The target is OBP26 from the hoverfly Episyrphus balteatus, a member of the odorant-binding proteins, small soluble proteins that carry odor molecules. The sequence used here may be one domain of it.

Target sequence: MRFTIAIILIFATLASTSPRNRINNSDVNKYLQECGAELKIPTSEMNKYKAPEDVPDDRIGQCFTKCMFEKFGIFDKENGYKLEPIFKLMSENNHPLVGDIEFIAVIEKCVKESNLIQNACERAYHGSKCLYSDNFKKKNVA

The site combines helices and loops. Its nonpolar surface includes L32, F64, M68, F69, F72, L89, M90, F103, V106, I107, L131 and F136. Charged residues lie among and around these, including R22, K50, E53, D100, E102 and K109, and the loops at R20–N25 and N94–L97 add exposed backbone.

The binder is an 80-residue minibinder of three helices. Helix 1 supplies many of the contacts, a short loop follows it, and helices 2 and 3 flank it.

Starting design: DPGLEALLYLLLAAFIALLWFTPANGKPSEEEIKEMEEFIERMVRRGEELVKKSKDRERAERLLRKFVEWAKEVLEEAKQ

Predicted starting complex, target first:
């Protein structure tokens, strides 16, 4: 009886200390500053890189996207997008659909198609378009 | 099922965008919180349209609802 109660309290404590933080994205502001400096983006222009949908589709924006995804750990300049780190990032952030078979298939398709691109900056940016859809942009009103 | 596939792309994109929006350190500004709220609202509106296009509307709605509940928890934690 006493050991059973102690075991339950231990599991309850572990469950209580589980992150309630829904986003464990490390230090995004640090990454923004580091990637901006690497690409020599003026501080006055950094605001448009704080929203991924606003990142320009040009060489600087493409390489900025690559830098950010390398910092997140889901992109490797030699191998491109990596499925296992992407799923780990989702699990660490309690993504509600990480176990859904059709959701996994969408991610696999996105990674596979993006990794066909030889230029690493363009590869990262194409994957970001797959990983975030134009459906959020106001000008896509149809 | 093109409606379900489009919904799943939307939810993947929303996850990545929320990672980008949410600072790990420091308290987000009121402007940043408002931008997150408006983003979630746009996601819900677009998601509901895509649910209507799905061949399995009940499943599509459940997936959207699960993600929206998660996104709202992210927003509430960011406010703290």
């Amino acid at each position: 009886m006493r050991f059973t109660i102690a075991i339950i309290l231990i599991f309850a404590t572990l469950a209580s200390t589980s992150p309630r933080n829904r986003i464990n994205n490390s230090d995004v502001n640090k990454y923004l500053q580091e990637c901006g400096a690497e690409l020599k983006i003026p501080t006055s222009e950094m605001n448009k890189y704080k929203a991924p949908e606003d990142v320009p589709d040009d060489r600087i924006g493409q390489c900025f996207t690559k830098c950010m995804f390398e910092k997140f750990g889901i992109f490797d300049k030699e191998n491109g997008y990596k499925l296992e780190p992407i799923f780990k990032l989702m699990s660490e952030n309690n993504h509600p659909l990480v176990g859904d078979i059709e959701f996994i298939a969408v991610i696999e398709k996105c990674v596979k198609e993006s990794n066909l691109i030889q230029n690493a900056c363009e590869r990262a940016y194409h994957g970001s378009k797959c990983l975030y859809s134009d459906n959020f942009k106001k000008k896509n009103v149809a | 099922d093109p409606g379900l596939e489009a919904l799943l792309y939307l939810l993947l994109a929303a996850f990545i965008a929320l990672l980008w929006f949410t600072p790990a350190n420091g308290k987000p500004s009121e402007e940043e919180i408002k931008e997150m709220e408006e983003f979630i609202e746009r996601m819900v509106r677009r998601g509901e349209e895509l649910v209507k296009k799905s061949k399995d509307r009940e499943r599509a709605e459940r997936l959207l609802r699960k993600f929206v509940e998660w996104a709202k928890e992210v927003l509430e934690e960011a406010k703290q």

All structures and outcomes below are computed, not measured: complexes are predicted, then judged at the binding interface. Each candidate is compared with the current lead, which at first is the starting design.

The first candidate is L8K/F39S. In the lead, L8 on helix 1 sits against E102, F103 and V106 of the target, and F39 on helix 2 rests on F136. The variant is predicted to associate far less readily than the lead, which stays. Neither new residue can be placed reliably in the model. Lysine's charge probably suits the nonpolar F103 and V106 poorly, though the pair leaves each edit's share unknown.

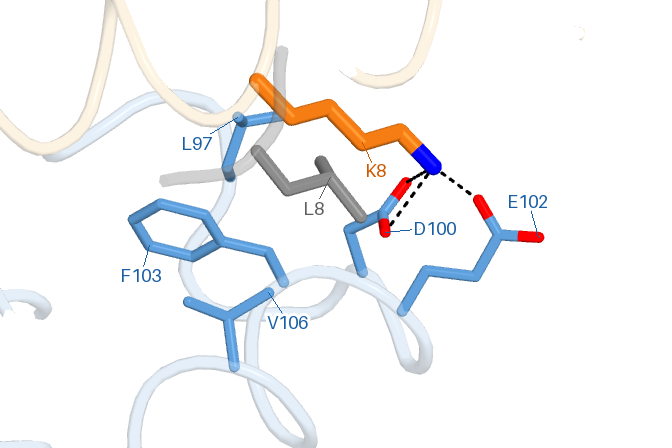
Close-up of L8K, with the old side chain in gray, the new one in orange and target residues L97, D100, E102, F103 and V106 in blue. In every panel, a dashed line is a polar contact in that particular model; the text goes by what most predictions agree on, which may be fewer bonds.

The next candidate is W20S/R59F. W20, at the end of helix 1, fits among K50, P52, F64, M68 and F69, and its side chain hydrogen-bonds to the backbone of Y49. R59 on helix 3 forms salt bridges with D100 and E102. Calculations indicate that the pair strongly disfavors complex formation, and the lead is kept. The modelled positions of S20 and F59 are not dependable. Serine is probably too small to replace tryptophan's broad contact, while phenylalanine cannot pair with the two acids.

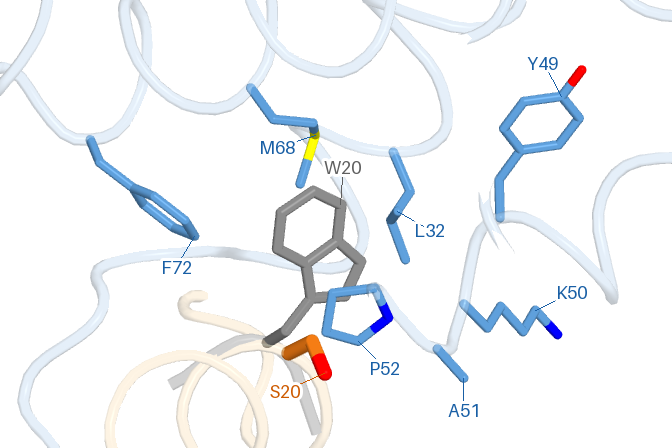
Close-up of W20S laid onto the earlier design's pose, near target residues L32, Y49, K50, A51, P52, M68 and F72.

L19N/F39Y/E77K changes all three helices. L19 touches I23 and L89, and its backbone hydrogen-bonds to N25; F39 again meets F136; E77 on helix 3 pairs with R22 and contacts R20. Relative to the lead, the predicted binding outcome is a large loss, so none of the edits is carried forward. No trustworthy contacts emerge for the new residues. One likely contributor is K77, whose positive charge would face the target's arginines.

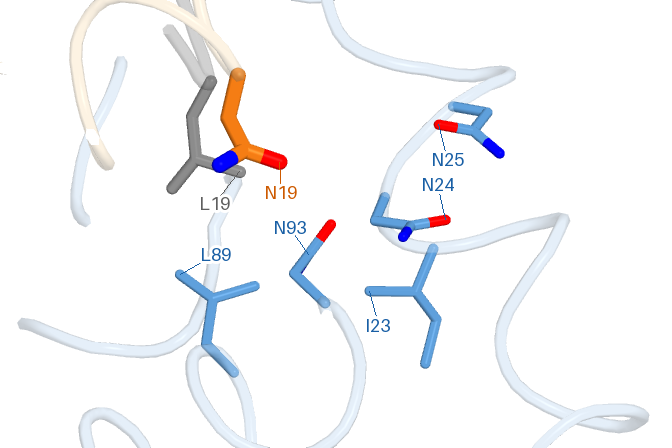
Close-up of L19N, with target residues I23, N24, N25, L89 and N93.

L50Y is a single edit near the end of helix 2, where L50 makes no steady contact with the target. With it, predicted binding is probably improved, and L50Y becomes part of the current lead. Y50 now hydrogen-bonds to N135, a polar contact that leucine's side chain cannot make and a plausible source of the gain.

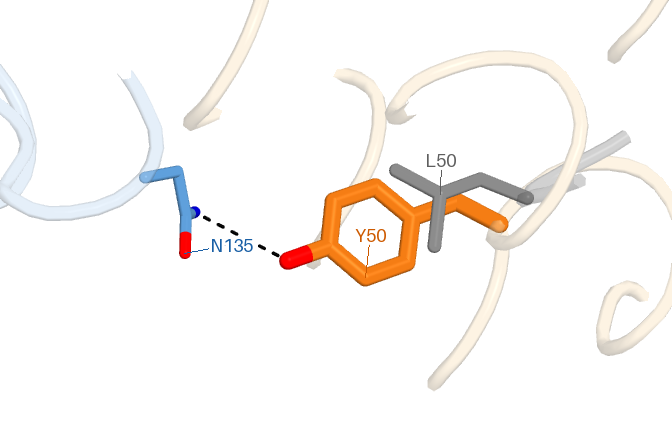
Close-up of L50Y beside target residue N135.

F21H/F39R follows. In the lead, F21 in the loop after helix 1 lies on A51 and P52, and F39 covers F136. The variant is predicted to associate about as readily as the lead, which stays unchanged. H21 hydrogen-bonds to the backbone of K50, and R39 forms a salt bridge with E53. However, R42 gives up its own salt bridge with E53, and L10 loses F136. The new polar contacts may simply offset what is lost.

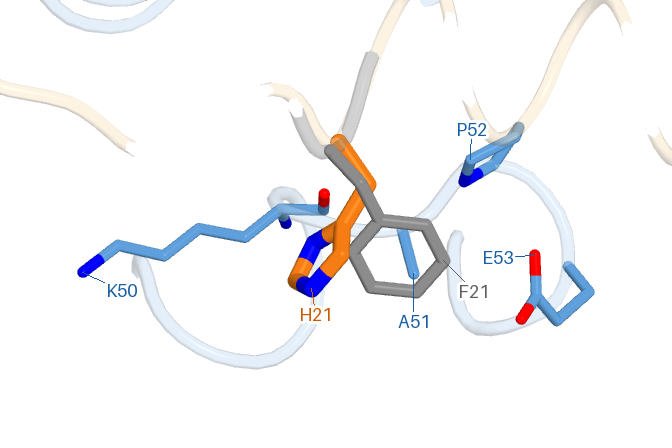
Close-up of F21H, with target residues K50, A51, P52 and E53.

L12D/A13S alters the middle of helix 1. L12 is surrounded by M90, F103, I107, C130 and L131; A13 touches S133 and shares a backbone-to-backbone hydrogen bond with C130. Calculations indicate that these edits strongly disfavor the complex, and the lead remains. The contacts of D12 and S13 cannot be read with confidence. Aspartate's charge is a poor match for the largely nonpolar surroundings of position 12, which probably accounts for at least part of the loss.

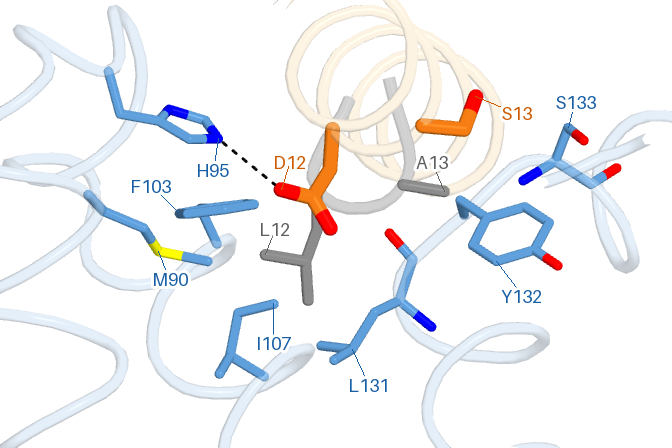
Close-up of L12D/A13S, with target residues M90, H95, F103, I107, L131, Y132 and S133.

L12F/E77D returns to position 12, where L12 has the same neighbors as before. E77 lies against N21 and R22, and its side chain hydrogen-bonds to the backbone of R22. Compared with the lead, the predicted binding outcome is a gain, and both edits are carried forward. F12 contacts I86 as well as M90, F103, I107 and L131, while D77 forms a salt bridge with R22. The larger aromatic ring may fill the nonpolar site more fully, but the two edits are not separated.

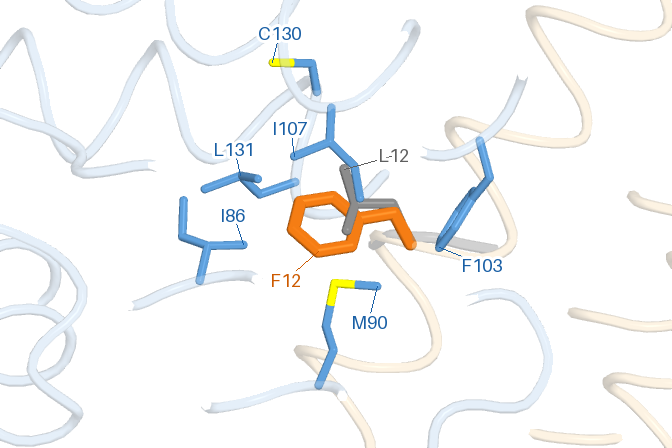
Close-up of L12F, with target residues I86, M90, F103, I107, C130 and L131.

L10K/F15M is also on helix 1. L10 rests on F136, and F15 reaches L89, M90, N93 and H95. If these edits were made, predicted binding would probably be severely compromised, so the lead stands. The model gives no firm placement for K10 or M15. Lysine puts a charge where leucine met an aromatic ring, and methionine removes the ring at position 15; either could contribute.

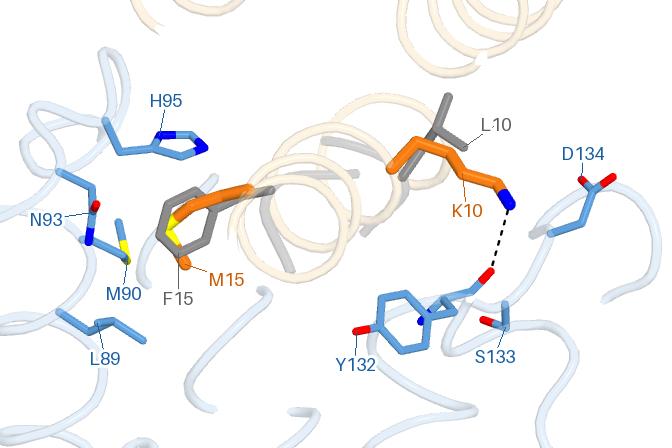
Close-up of F15M and L10K, with target residues L89, M90, N93, H95, Y132, S133 and D134.

L18M/L19A changes neighbors on helix 1. L18 only grazes I23 and N25, whereas L19 meets N25, F72 and L89 and hydrogen-bonds to N25 through its backbone. The variant is predicted to associate less readily than the lead, which is retained. M18 has no steady contact, and A19 keeps only I23. Alanine's small side chain probably leaves the nonpolar surface under-filled, though L18M could also matter.

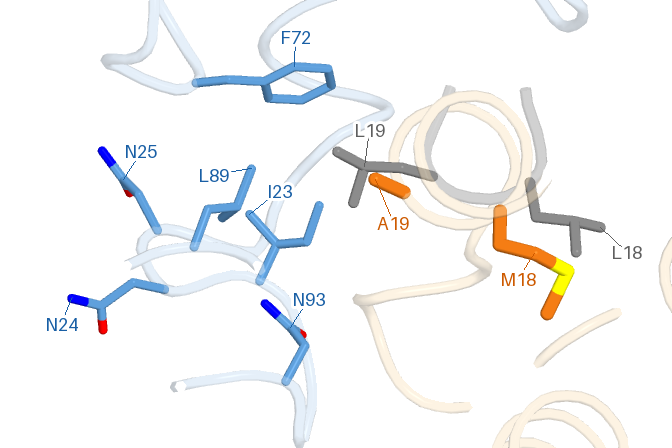
Close-up of L19A and L18M, with target residues I23, N24, N25, F72, L89 and N93.

L8V/A13R/F15Y makes three changes along helix 1. L8 contacts E102, F103 and V106; A13 touches L131, Y132 and F136 and shares a backbone hydrogen bond with L131; F15 has the neighbors described above. Calculations indicate that the combination strongly disfavors the complex, and the lead is unchanged. None of the three replacements has a dependable modelled position. The long, charged arginine may be hard to fit where alanine sat close to the target, but its effect is not isolated.

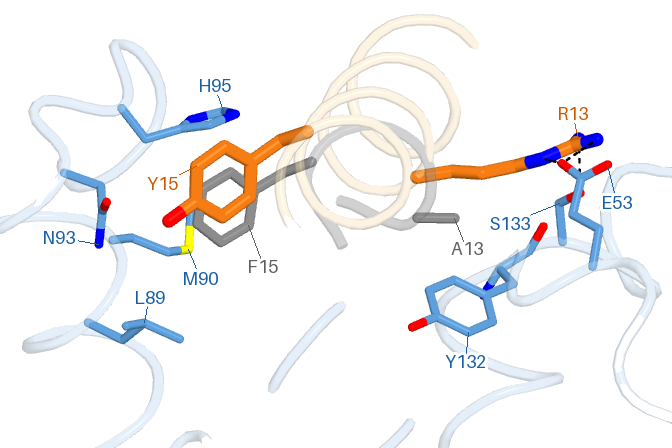
Close-up of F15Y and A13R, with target residues E53, L89, M90, N93, H95, Y132 and S133.

E5P/F12R/L19I comes next. E5, near the start of helix 1, forms a salt bridge with K109; F12 occupies its nonpolar site; L19 meets N25, F72 and L89. Against the lead, the predicted binding outcome is a large loss, and no edit is kept. The new side chains are not reliably positioned. Proline cannot replace glutamate's charge, and arginine brings charge to a nonpolar site, so both are plausible contributors.

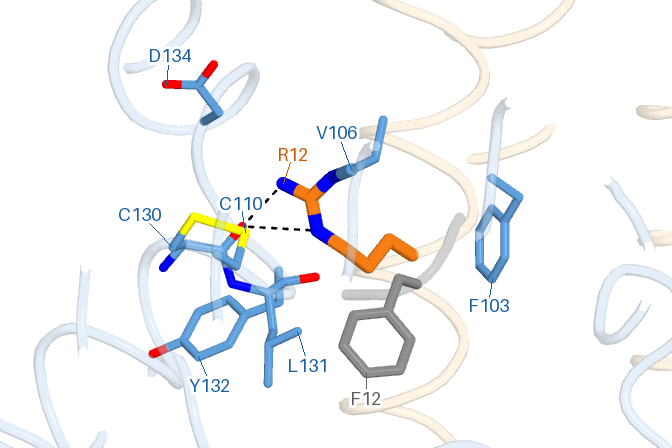
Close-up of F12R, with target residues F103, V106, C110, C130, L131, Y132 and D134.

L19A is now made alone, against the same L19 contacts. Predicted binding is probably compromised by this edit, and the lead is kept. A19 only skims I23, V28 and F72, and the backbone hydrogen bonds from positions 19 and 22 to N25 disappear. With no companion edit, the loss can be assigned to L19A, most likely because alanine is too small.

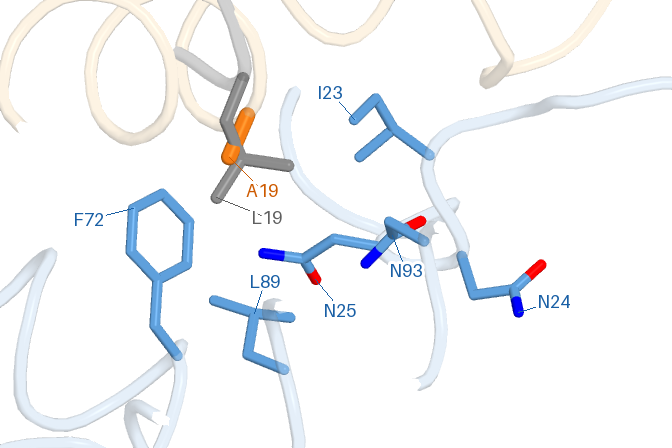
Close-up of L19A, with target residues I23, N24, N25, F72, L89 and N93.

E5D/W70Y/D77Q touches helices 1 and 3. E5 pairs with K109 and D77 with R22; W70 lies against N21, I23, N94 and P96, and its side chain hydrogen-bonds to the backbone of N93 and N94. The variant is predicted to associate less readily than the lead, which stays. D5 has only a faint contact with V106, Y70 keeps the N93 hydrogen bond but not the N94 one, and Q77 merely grazes R20 and N21. The loss of two salt bridges may contribute, alongside tyrosine's smaller aromatic surface.

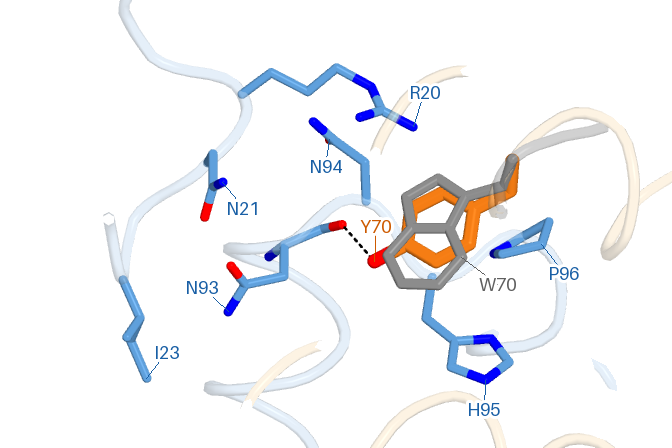
Close-up of W70Y, with target residues R20, N21, I23, N93, N94, H95 and P96.

A24G/F39H pairs a loop edit with one on helix 2. A24 touches N25 and S26, and F39 covers F136. Calculations indicate that the pair strongly disfavors complex formation, so the lead holds. G24 retains only a light contact with S26, while H39 hydrogen-bonds to E53 instead of covering F136. Nearby contacts also vanish, including A14 with F136. Glycine's lack of a side chain may play a part, but the contacts do not fully explain so large a loss.

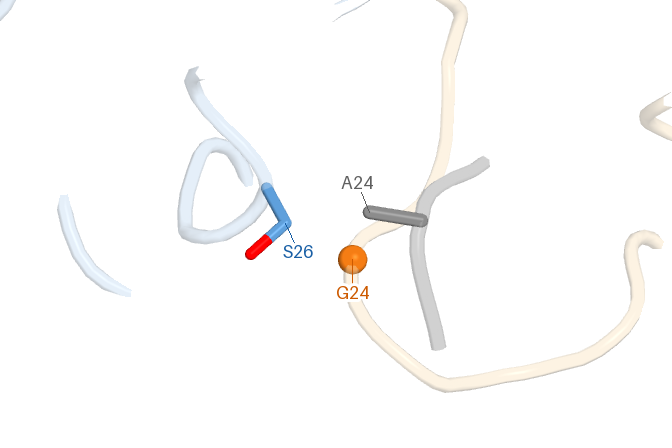
Close-up of A24G, with the old binder laid onto the new pose near target residue S26.

F15A/T22F follows. F15 meets L89, M90, N93 and H95, and T22 hydrogen-bonds to N25 through its backbone. Relative to the lead, the predicted binding outcome is a loss, and neither edit is retained. A15 keeps only H95, F22 just brushes V28, and the binder's modelled pose shifts. Removing the aromatic ring at 15 probably costs nonpolar contact, though T22F may share responsibility.

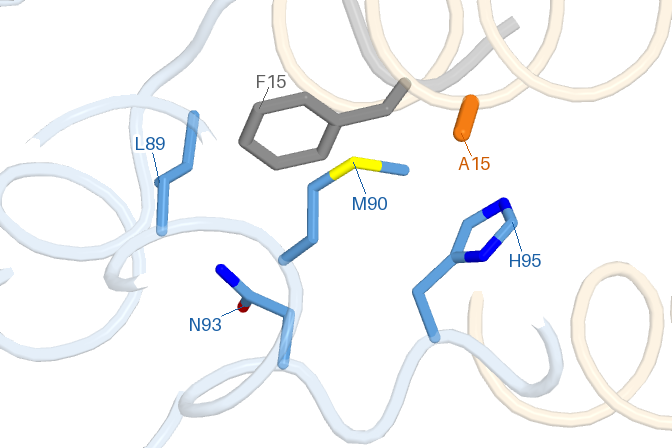
Close-up of F15A, with target residues L89, M90, N93 and H95.

E5Q/A24S tests a neutral side chain at position 5. E5 pairs with K109, and A24 touches N25 and S26. If both edits were made, predicted binding would probably be compromised; the lead remains. Q5 makes only faint contact with V106 and K109, and S24 with N29 and K50. Glutamine cannot form the salt bridge, which likely accounts for some of the loss.

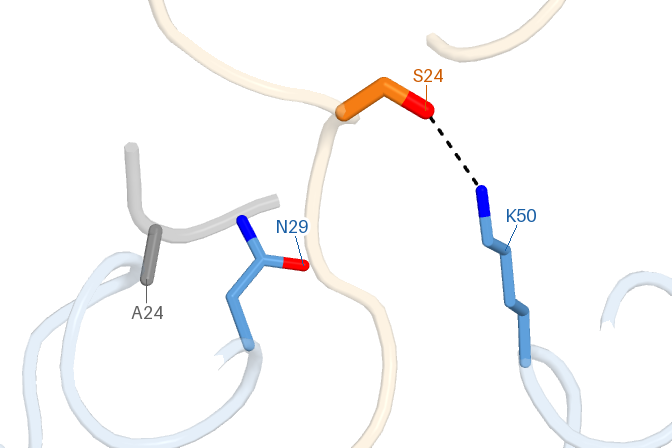
Close-up of A24S, with the old binder laid onto the new pose near target residues N29 and K50.

Y9M/Y50L/E58P changes one residue on each helix. Y9 sits on V106 and C130, Y50 hydrogen-bonds to N135, and E58 makes no steady contact. The variant is predicted to associate more readily than the lead, and all three edits are carried forward, with position 50 returning to its starting leucine. M9 contacts C110 and C130, L50 barely meets N135, and P58 still has no steady contact. Methionine's nonpolar side chain may suit the cysteines, but the contacts do not show which edit produces the gain.

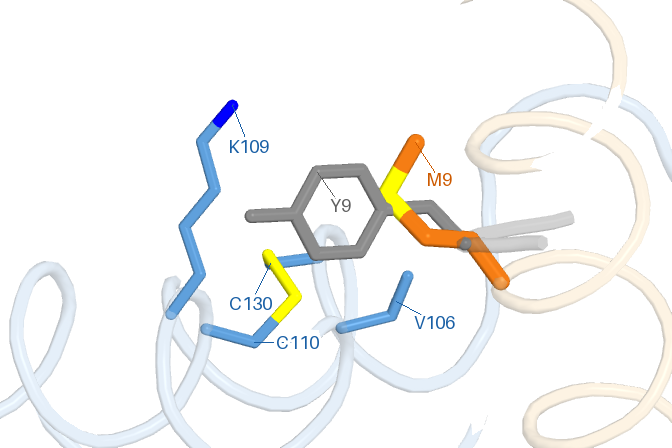
Close-up of Y9M, with target residues V106, K109, C110 and C130.

This last variant is the overall best. It differs from the starting design by Y9M, L12F, E58P and E77D, and its predicted binding is far better.

Final design: DPGLEALLMLLFAAFIALLWFTPANGKPSEEEIKEMEEFIERMVRRGEELVKKSKDRPRAERLLRKFVEWAKEVLEDAKQ

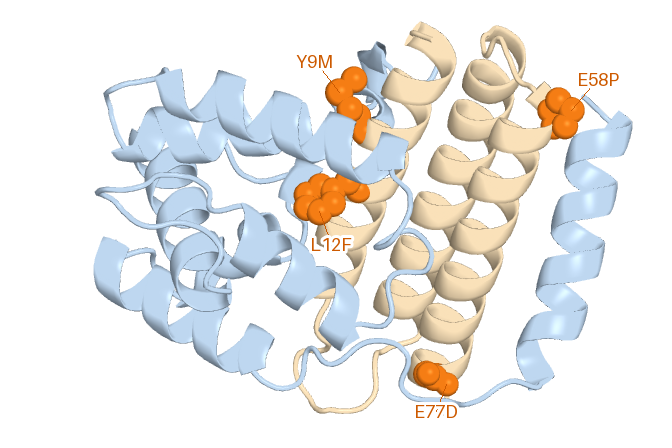
The whole final complex, with the target in pale blue, the binder in pale orange and side chains that differ from the start shown as orange spheres.

The predictions favor a binder whose first helix presents a continuous nonpolar face to this target. Position 12 is central: phenylalanine sits in the gaining pair, while aspartate and arginine appear only in heavily losing combinations. Leucine is favored at 8 and 10, and phenylalanine at 15, since every replacement tried there accompanies a loss. At 19, alanine loses even on its own, so leucine is the best-supported choice. W20 fills a broad patch and reaches the backbone of Y49; only serine was tried there, together with another edit.

Around this core, the predictions favor complementary charge and hydrogen bonding. Glutamate at 5 pairs with K109, and its aspartate, glutamine and proline replacements all occur in losing combinations. R59 faces D100 and E102, and an acidic residue at 77 suits the arginine-bearing loop better than lysine or glutamine appears to. W70 combines aromatic contact with hydrogen bonds to the backbone of N93 and N94.

Other positions are less settled. F39 covers F136, yet arginine there, paired with F21H, is predicted to be neutral. Tyrosine at 50 helps when added alone, but its removal within a gaining trio shows that its hydrogen bond to N135 is not indispensable. The benefits of M9 and P58 remain unseparated. Overall, the predictions advise against placing charge within the nonpolar face, shrinking its large side chains, or giving up the salt bridges at its edge.